The target is a transcription factor zinc-finger domain-containing protein from Eikenella.

Target sequence: MNQAFKIRCPLPHCTGWVTQLDPEDGSLFMCDDCGQVWETKAELDAEIAAIIERFPYRAAVYRQTAEGFAAVPEAEEPADYETQVNQEPWA

Starting minibinder sequence: SRFLRVFRRTTLEEAERDPLVDRSFLEAHEAIMNNPEFRRLVAEGPQRNRHAIVELAIDIMREAGASAEQKKAMVRILFQVFAELS

This is the structural model for those sequences.
């Protein structure tokens, strides 16, 4: 079985993982921590682009491809990623 | 349970206004309501099991042949239920 879709949640202060609720349709993405839903990959990619613009260090957990953003392997994430996310300014 | 009552009520209300909530949608909804794993997740705690509850509901909708738009409608209904109970 190939690896299931799993990518870091692009919301501020969230260290959760976005999974795909309906892989066969390529739609319905949901964070396993904060519960945010995106109905399309395009909406999810737009949020990833927005969080990278706001907090550039977030780029370290995403890889840009021809099909949009993909996850970097978890072992390649910065060791302090979750700490940095948890310390993000609120406003 | 209160979750199941609100889920049924919200779904029936949507059936009055949303053509996506048709007879086959309501049959899938009933299958979800009667699914033992769904009922277990709800009984353990709907808010703590939110992701698993939504995922299972969508699996059942897919197995029933629901369209992509119907699966999106089910997610919207479930989040209305979560919001009402929070």
């Amino acid at each position: 079985m190939n690896q299931a879709f799993k990518i870091r949640c692009p919301l501020p202060h969230c260290t959760g993982w976005v999974t795909q609720l309906d892989p066969e349709d390529g739609s319905l993405f949901m964070c396993d921590d904060c519960g945010q839903v995106w109905e399309t990959k395009a909406e999810l990619d737009a949020e990833i682009a927005a969080i990278i613009e706001r907090f550039p260090y977030r780029a370290a957990v995403y890889r840009q491809t021809a099909e949009g953003f993909a996850a970097v392997p978890e072992a390649e994430e910065p060791a302090d990623y979750e700490t940095q996310v948890n310390q993000e300014p609120w406003a | 349970s209160r979750f199941l009552r609100v889920f049924r009520r919200t779904t029936l209300e949507e059936a009055e206004r949303d053509p996506l909530v048709d007879r086959s949608f309501l049959e899938a909804h009933e299958a979800i309501m009667n699914n033992p794993e769904f009922r277990r997740l709800v009984a353990e705690g709907p808010q703590r099991n939110r992701h698993a509850i939504v995922e299972l509901a969508i699996d059942i909708m897919r197995e029933a042949g629901a369209s992509a738009e119907q699966k999106k409608a089910m997610v919207r209904i479930l989040f209305q239920v979560f919001a009402e109970l929070s």

All structures and changes in binding described here are computer predictions, not laboratory measurements.

Q: The starting binder is the first baseline. On its helix 4, V54 rests against the target's L21 and M30, and R62 forms a salt bridge with the target's E24. How does V54W + R62H fare?

A: It underperforms badly in silico, and no reliable bound arrangement emerges. Tryptophan may be too bulky for the valine's space, and the shorter, mostly neutral histidine is a poor substitute in a salt bridge. Either swap could be responsible.

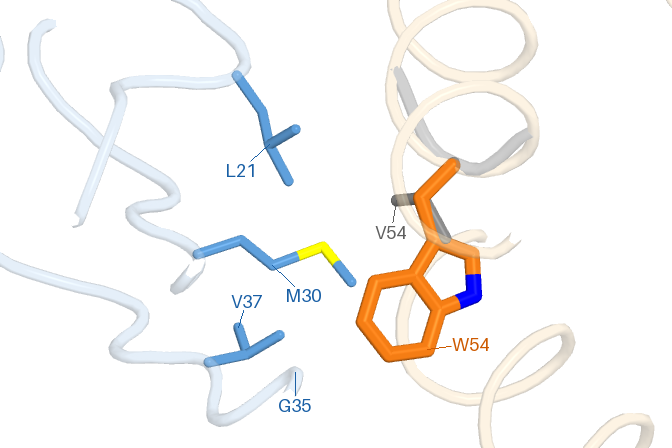
V54W is laid onto the earlier design's pose, with the old side chain gray, the new one orange, and target residues L21, M30, G35 and V37 blue. Each close-up shows one of several predicted models, with close polar atoms joined by dashes; some don't hold up in repeat predictions, and the text doesn't count them.

Q: Binder residues V54 and I58, a turn apart on helix 4, both touch the target's L21. What comes of V54L + I58R?

A: The design underperforms by a wide margin and cannot be placed on the target with confidence. Arginine probably brings an unwelcome charge to a hydrophobic contact, although the larger leucine could also crowd it.

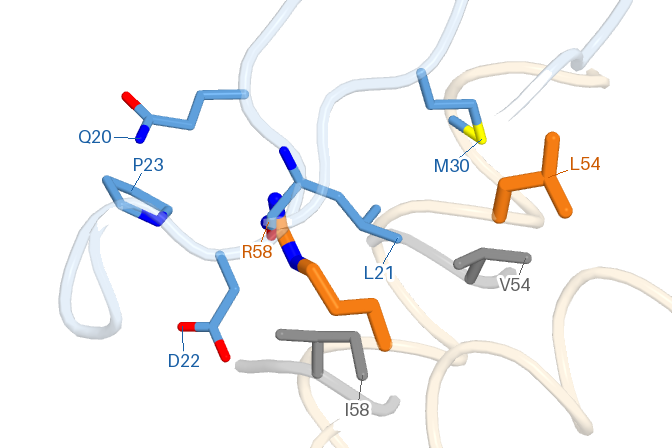
V54L + I58R is shown with target residues Q20, L21, D22, P23 and M30.

Q: On helix 5, the binder's K71 makes salt bridges with the target's D22 and D25. What does K71V do?

A: This swap alone makes the design underperform severely in silico, leaving its placement uncertain. Valine is short and uncharged, so the two aspartates presumably lose an important positive partner.

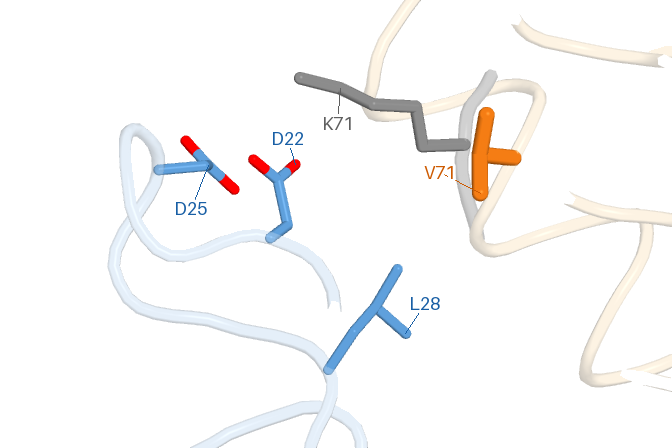
K71V appears beside target residues D22, D25 and L28.

Q: Farther along helix 5, the binder's R76 pairs with the target's E39 in a salt bridge. How does R76E compare with the baseline?

A: It falls far short, with no dependable complex predicted. Reversing the charge would put two carboxylates near each other, probably turning attraction into repulsion.

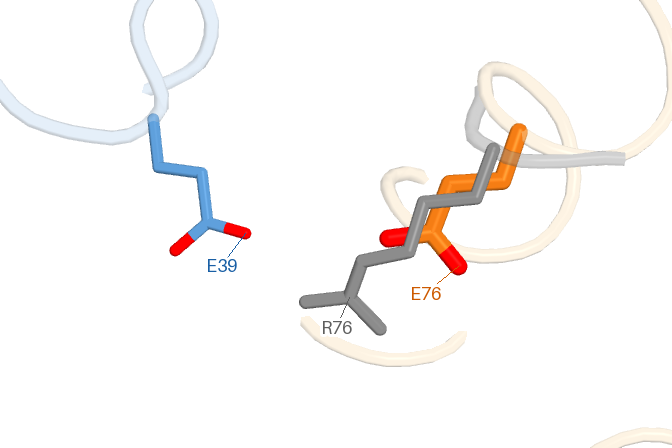
R76E is drawn with the target's E39.

Q: The binder's K72, on helix 5, lies against the target's L28 and E39, a turn away from the bridge that R76 makes to that glutamate. What happens with K72R + R76H?

A: In silico, the pair underperforms heavily. R72 keeps the lysine's contacts, but H76 has no lasting contact with the target. The missing salt bridge is the likelier cause, though the two swaps are not tested separately.

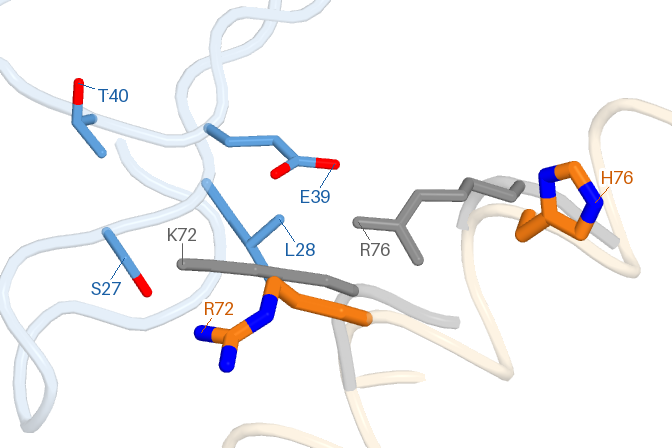
K72R + R76H is shown near target residues S27, L28, E39 and T40.

Q: On helix 4, the binder's E55 touches the target's L21, while R62 bridges to the target's E24. Where does E55M + R62H stand?

A: It underperforms the baseline. M55 still touches the target's L21, and H62 reaches E24 with a hydrogen bond in place of the salt bridge. Elsewhere, binder H51 settles against target T19, and binder I58 leaves target L21. Losing the charge pair and that hydrophobic contact may outweigh the gain.

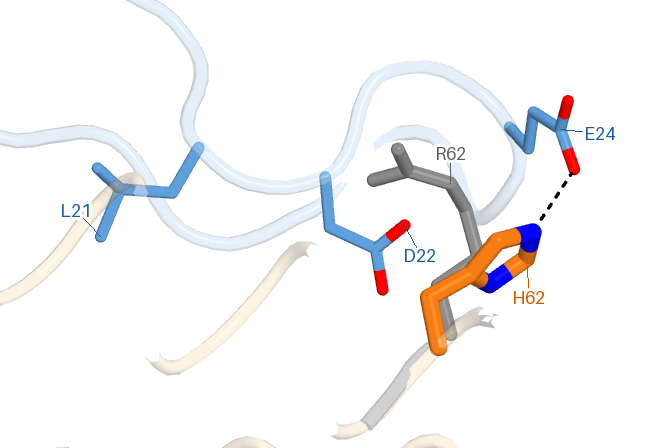
R62H is pictured with target residues L21, D22 and E24.

Q: The binder's R50, on helix 4, hydrogen-bonds to the backbone of the target's C34, and K72 leans on the target's L28 and E39. What is the result of R50Y + K72I?

A: The design greatly underperforms in silico and has no trustworthy docked position. Both swaps remove a flexible, positive side chain facing an acidic target, which may explain the drop.

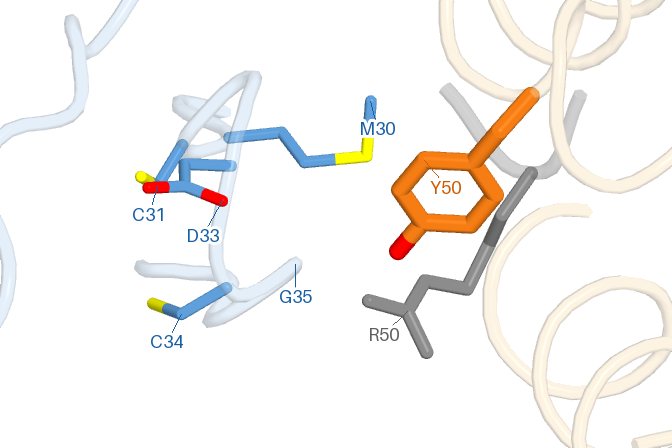
R50Y is shown alongside target residues M30, C31, D33, C34 and G35.

Q: The binder's A31 sits on helix 2 and has no regular contact with the target. How does A31E do?

A: It underperforms, and the starting binder remains the baseline. E31 makes no lasting contact either, so the interface contacts do not explain the result.

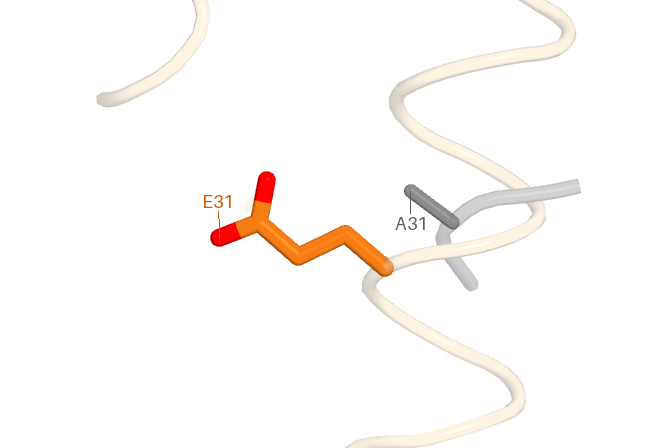
A31E is shown with no target residue near enough to draw.

Q: Again the binder's K72 rests on the target's L28 and E39, and R76 forms a salt bridge with that E39. What about K72Y + R76K?

A: This design underperforms by a long way in silico. Y72 keeps the old contacts and adds the target's V37, but K76 fails to engage. Other contacts shift too: binder R50 moves its hydrogen bond from the backbone of target C34 to that of D33, and binder I58 and A68 lose target L21 and D25, respectively. Positive charge alone may be insufficient at position 76 without arginine's reach, although the tyrosine could also unsettle the fit.

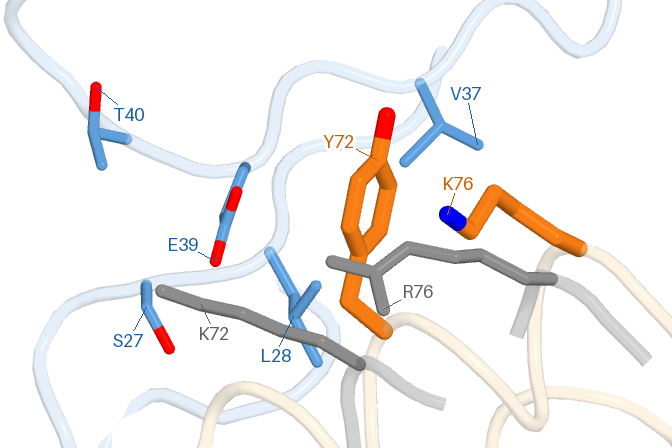
K72Y + R76K appears with target residues S27, L28, V37, E39 and T40.

Q: The binder's I58 touches the target's L21, and K71 bridges to the target's D22 and D25. How does I58V + K71R fare?

A: It outperforms the baseline in silico, and both swaps are carried forward. V58 retains the contact with target L21. R71 bridges only to target D22, while the binder's K72 takes up the bridge to D25. Giving each aspartate its own partner may help, as may the smaller side chain at position 58, but neither swap can be credited alone.

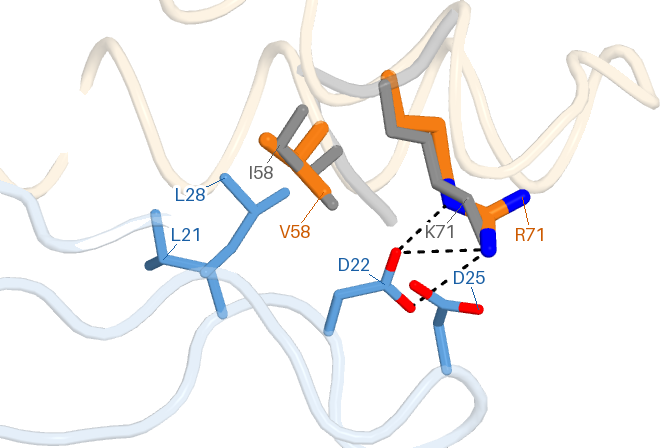
I58V + K71R is drawn with target residues L21, D22, D25 and L28.

Q: On helix 4, the binder's H51 hydrogen-bonds to the target's T19 and nestles against its M30 and D32. What does H51N do?

A: The swap underperforms sharply. N51 still touches the target's M30 and D32, but it hydrogen-bonds to the backbone of C31 and D32 instead of to T19. Binder F79 also loses target M30, while binder R62 gains a hydrogen bond to the backbone of target L21. The new bonds apparently cannot replace histidine's ring and its link to the threonine.

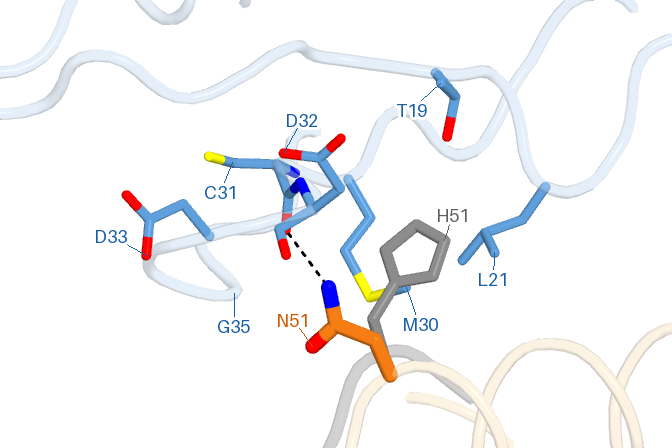
H51N is shown among target residues including T19, M30, C31 and D32.

Q: The binder's D18 lies in a loop with no persistent target contact, whereas H51 meets the target's T19, M30 and D32. What comes of D18N + H51F?

A: In silico, it underperforms. N18 stays out of contact, and F51 lies against the target's L21, M30, C31 and D32. Phenylalanine supplies a ring but cannot hydrogen-bond to target T19, a plausible cost, though an effect of the loop swap is not excluded.

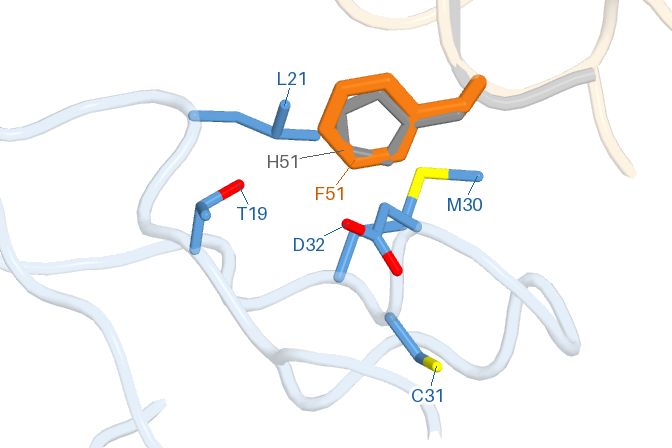
H51F is pictured beside target residues T19, L21, M30, C31 and D32.

Q: The binder's M33, on helix 2, makes no sustained target contact. In this baseline, R50 touches the target's M30 and hydrogen-bonds to its C34 backbone. How does M33N + R50K compare?

A: The pair outperforms in silico and joins the baseline. N33 remains off the interface, and K50 keeps the contact with target M30 without the hydrogen bond. That bond therefore seems dispensable, but the contacts offer no clear reason for the gain.

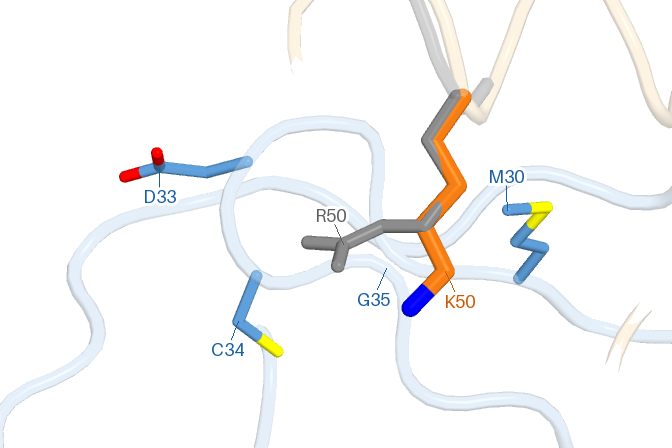
R50K is shown with target residues M30, D33, C34 and G35.

Q: The binder's H51 has its hydrogen bond to the target's T19, and V58 rests on the target's L21. What happens with H51Y + V58I?

A: It underperforms the baseline. Y51 keeps a hydrogen bond to the target's T19 and touches its M30, C31 and D32, while I58 only grazes target L21. The longer tyrosine may displace helix 4 even with the bond intact, or the return to isoleucine may itself be costly.

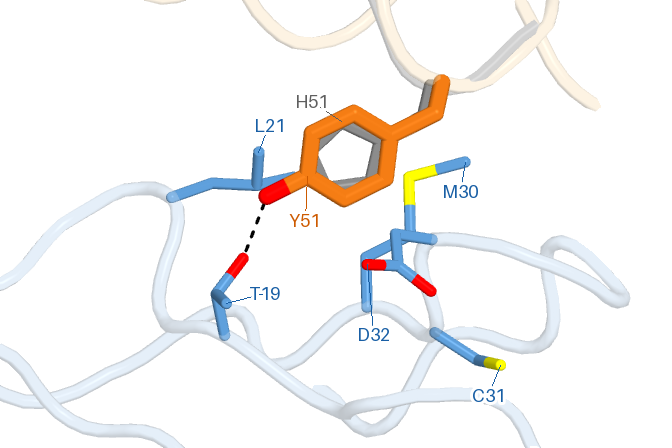
H51Y appears with target residues T19, L21, M30, C31 and D32.

Q: On helix 5, the binder's F79 lies against the target's M30, G35 and V37. Where does F79Q stand?

A: This single swap outperforms the baseline in silico and is kept. Q79 gives up the target's M30, stays against V37 and forms a hydrogen bond to the backbone of G35. An amide probably suits this spot because it can satisfy a backbone polar group that a phenyl ring can only cover.

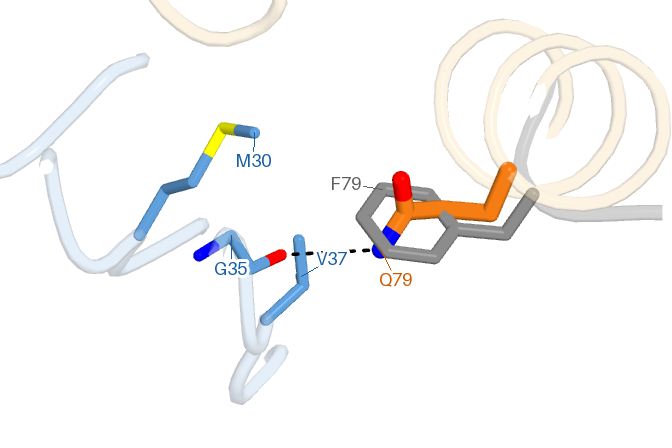
F79Q is drawn beside target residues M30, G35 and V37.

Q: The binder's K50 touches the target's M30, and R71 makes a salt bridge with the target's D22. What is the result of K50L + R71W?

A: It underperforms drastically, and the prediction settles on no convincing complex. Tryptophan cannot supply the salt bridge, so the result fits the need for positive charge suggested by K71V. Removing the charge at position 50 may add to the loss.

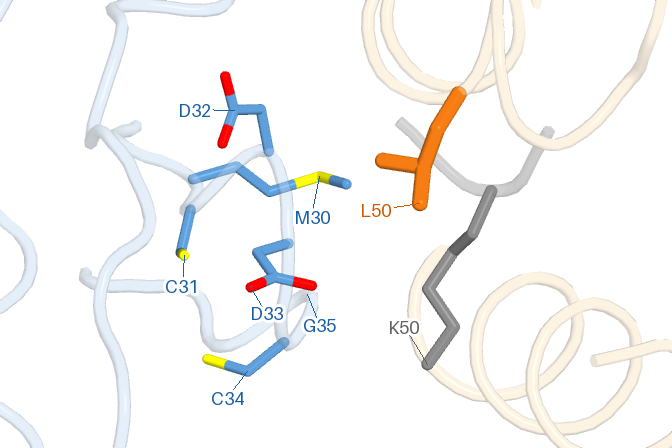
K50L is shown next to the target stretch from M30 to G35.

Q: The binder's V75, on helix 5, sits against the target's L28 and V37. How does V75F do?

A: It roughly matches the baseline in silico, and valine stays. F75 keeps both contacts and also reaches the target's L21 and E39. Among other shifts, binder V54 gains target L21, the hydrogen bond to target G35 passes from binder Q79 to K50, and binder R62 loses a salt bridge that it makes to target D22 in the baseline. The site seems to accept a larger hydrophobic group, with gains and losses cancelling.

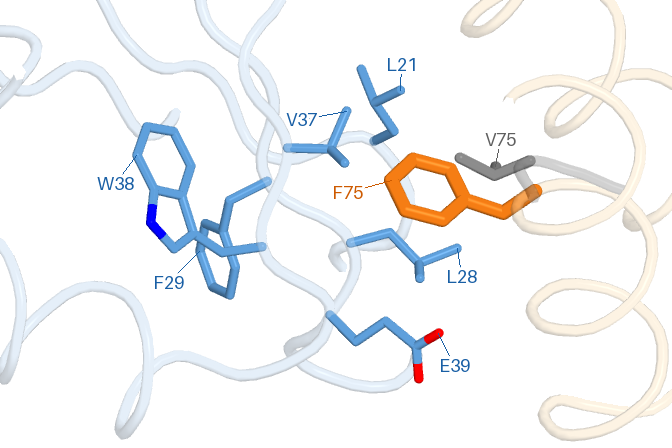
V75F is pictured among target residues including L21, L28, V37 and E39.

Q: The binder's H51 bonds to the target's T19, and V75 covers the target's L28 and V37. What about H51M + V75N?

A: The design underperforms by a large margin. M51 touches the target's L21, M30 and D32 without bonding to T19, and N75 retains only target L28. Binder V54 and V58 pick up contacts, but E55 loses target L21 and Q79 loses its bond to target G35. The swaps likely mismatch both sites, removing a hydrogen-bonding ring from one and putting a polar group on the hydrophobic surface of the other.

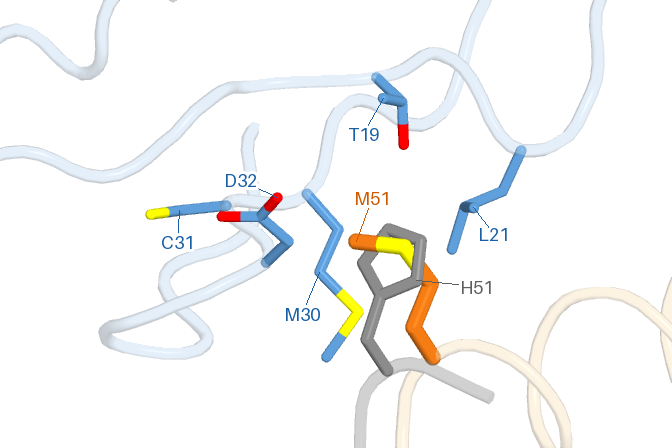
H51M is shown with target residues T19, L21, M30, C31 and D32.

Q: With the binder's H51 still on the target's T19, M30 and D32, and V75 on the target's L28 and V37, how does H51Y + V75R fare?

A: It underperforms severely in silico, with no reliable placement on the target. Tyrosine at position 51 accompanies a smaller drop in H51Y + V58I, so burying arginine's charge against hydrophobic residues is a likely additional cost.

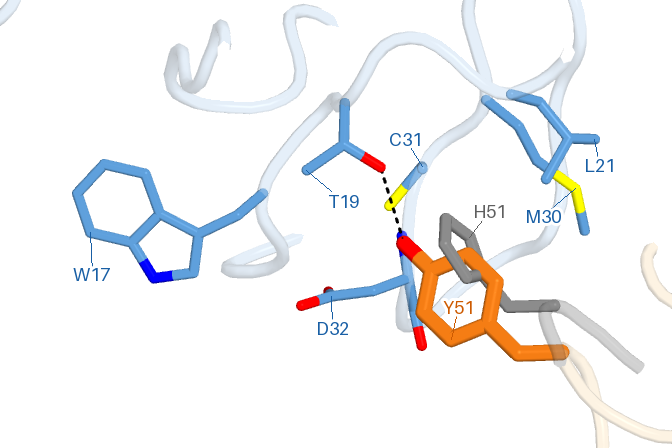
H51Y is drawn near target residues W17, T19, L21, M30, C31 and D32.

The best design overall carries M33N + R50K + I58V + K71R + F79Q. It far outperforms the starting binder in silico, and its interface is predicted with confidence.

Final sequence: SRFLRVFRRTTLEEAERDPLVDRSFLEAHEAINNNPEFRRLVAEGPQRNKHAIVELAVDIMREAGASAEQRKAMVRILQQVFAELS

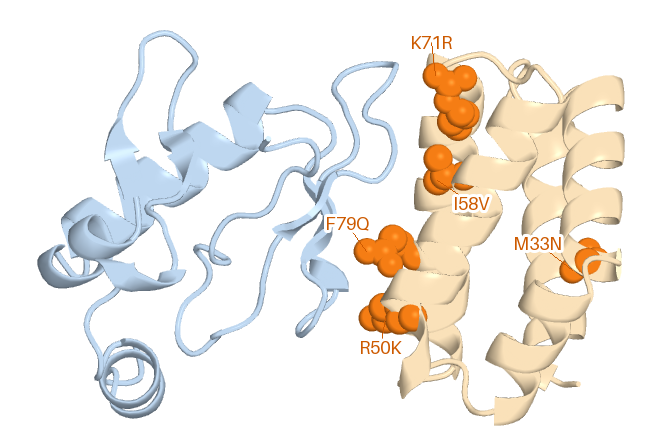
The whole final complex is shown with the target pale blue, the binder pale orange, and the side chains that differ from the start as orange spheres.

For this target, the predictions favor a binder whose helices 4 and 5 cover the hydrophobic patch formed by target L21, L28, M30 and V37, with positive charges meeting the acidic residues around it. Valines at binder positions 54, 58 and 75 suit the patch, and position 75 also tolerates phenylalanine. Around the edge, binder R62 pairs with target D22 and E24, binder R71 with target D22, binder K72 with target D25, and binder R76 with target E39. The evidence for charge is most direct at positions 71 and 76, where single swaps cause large predicted losses.

The predictions also favor two well-placed polar side chains: histidine at binder position 51, bonding to target T19, and glutamine at 79, bonding to the backbone of target G35. They argue against replacing the binder's H51 or R76, or removing the positive charge at 71. On the less certain evidence of paired swaps, they also disfavor larger side chains at 54, histidine at 62, and charged or polar groups at 58 and 75.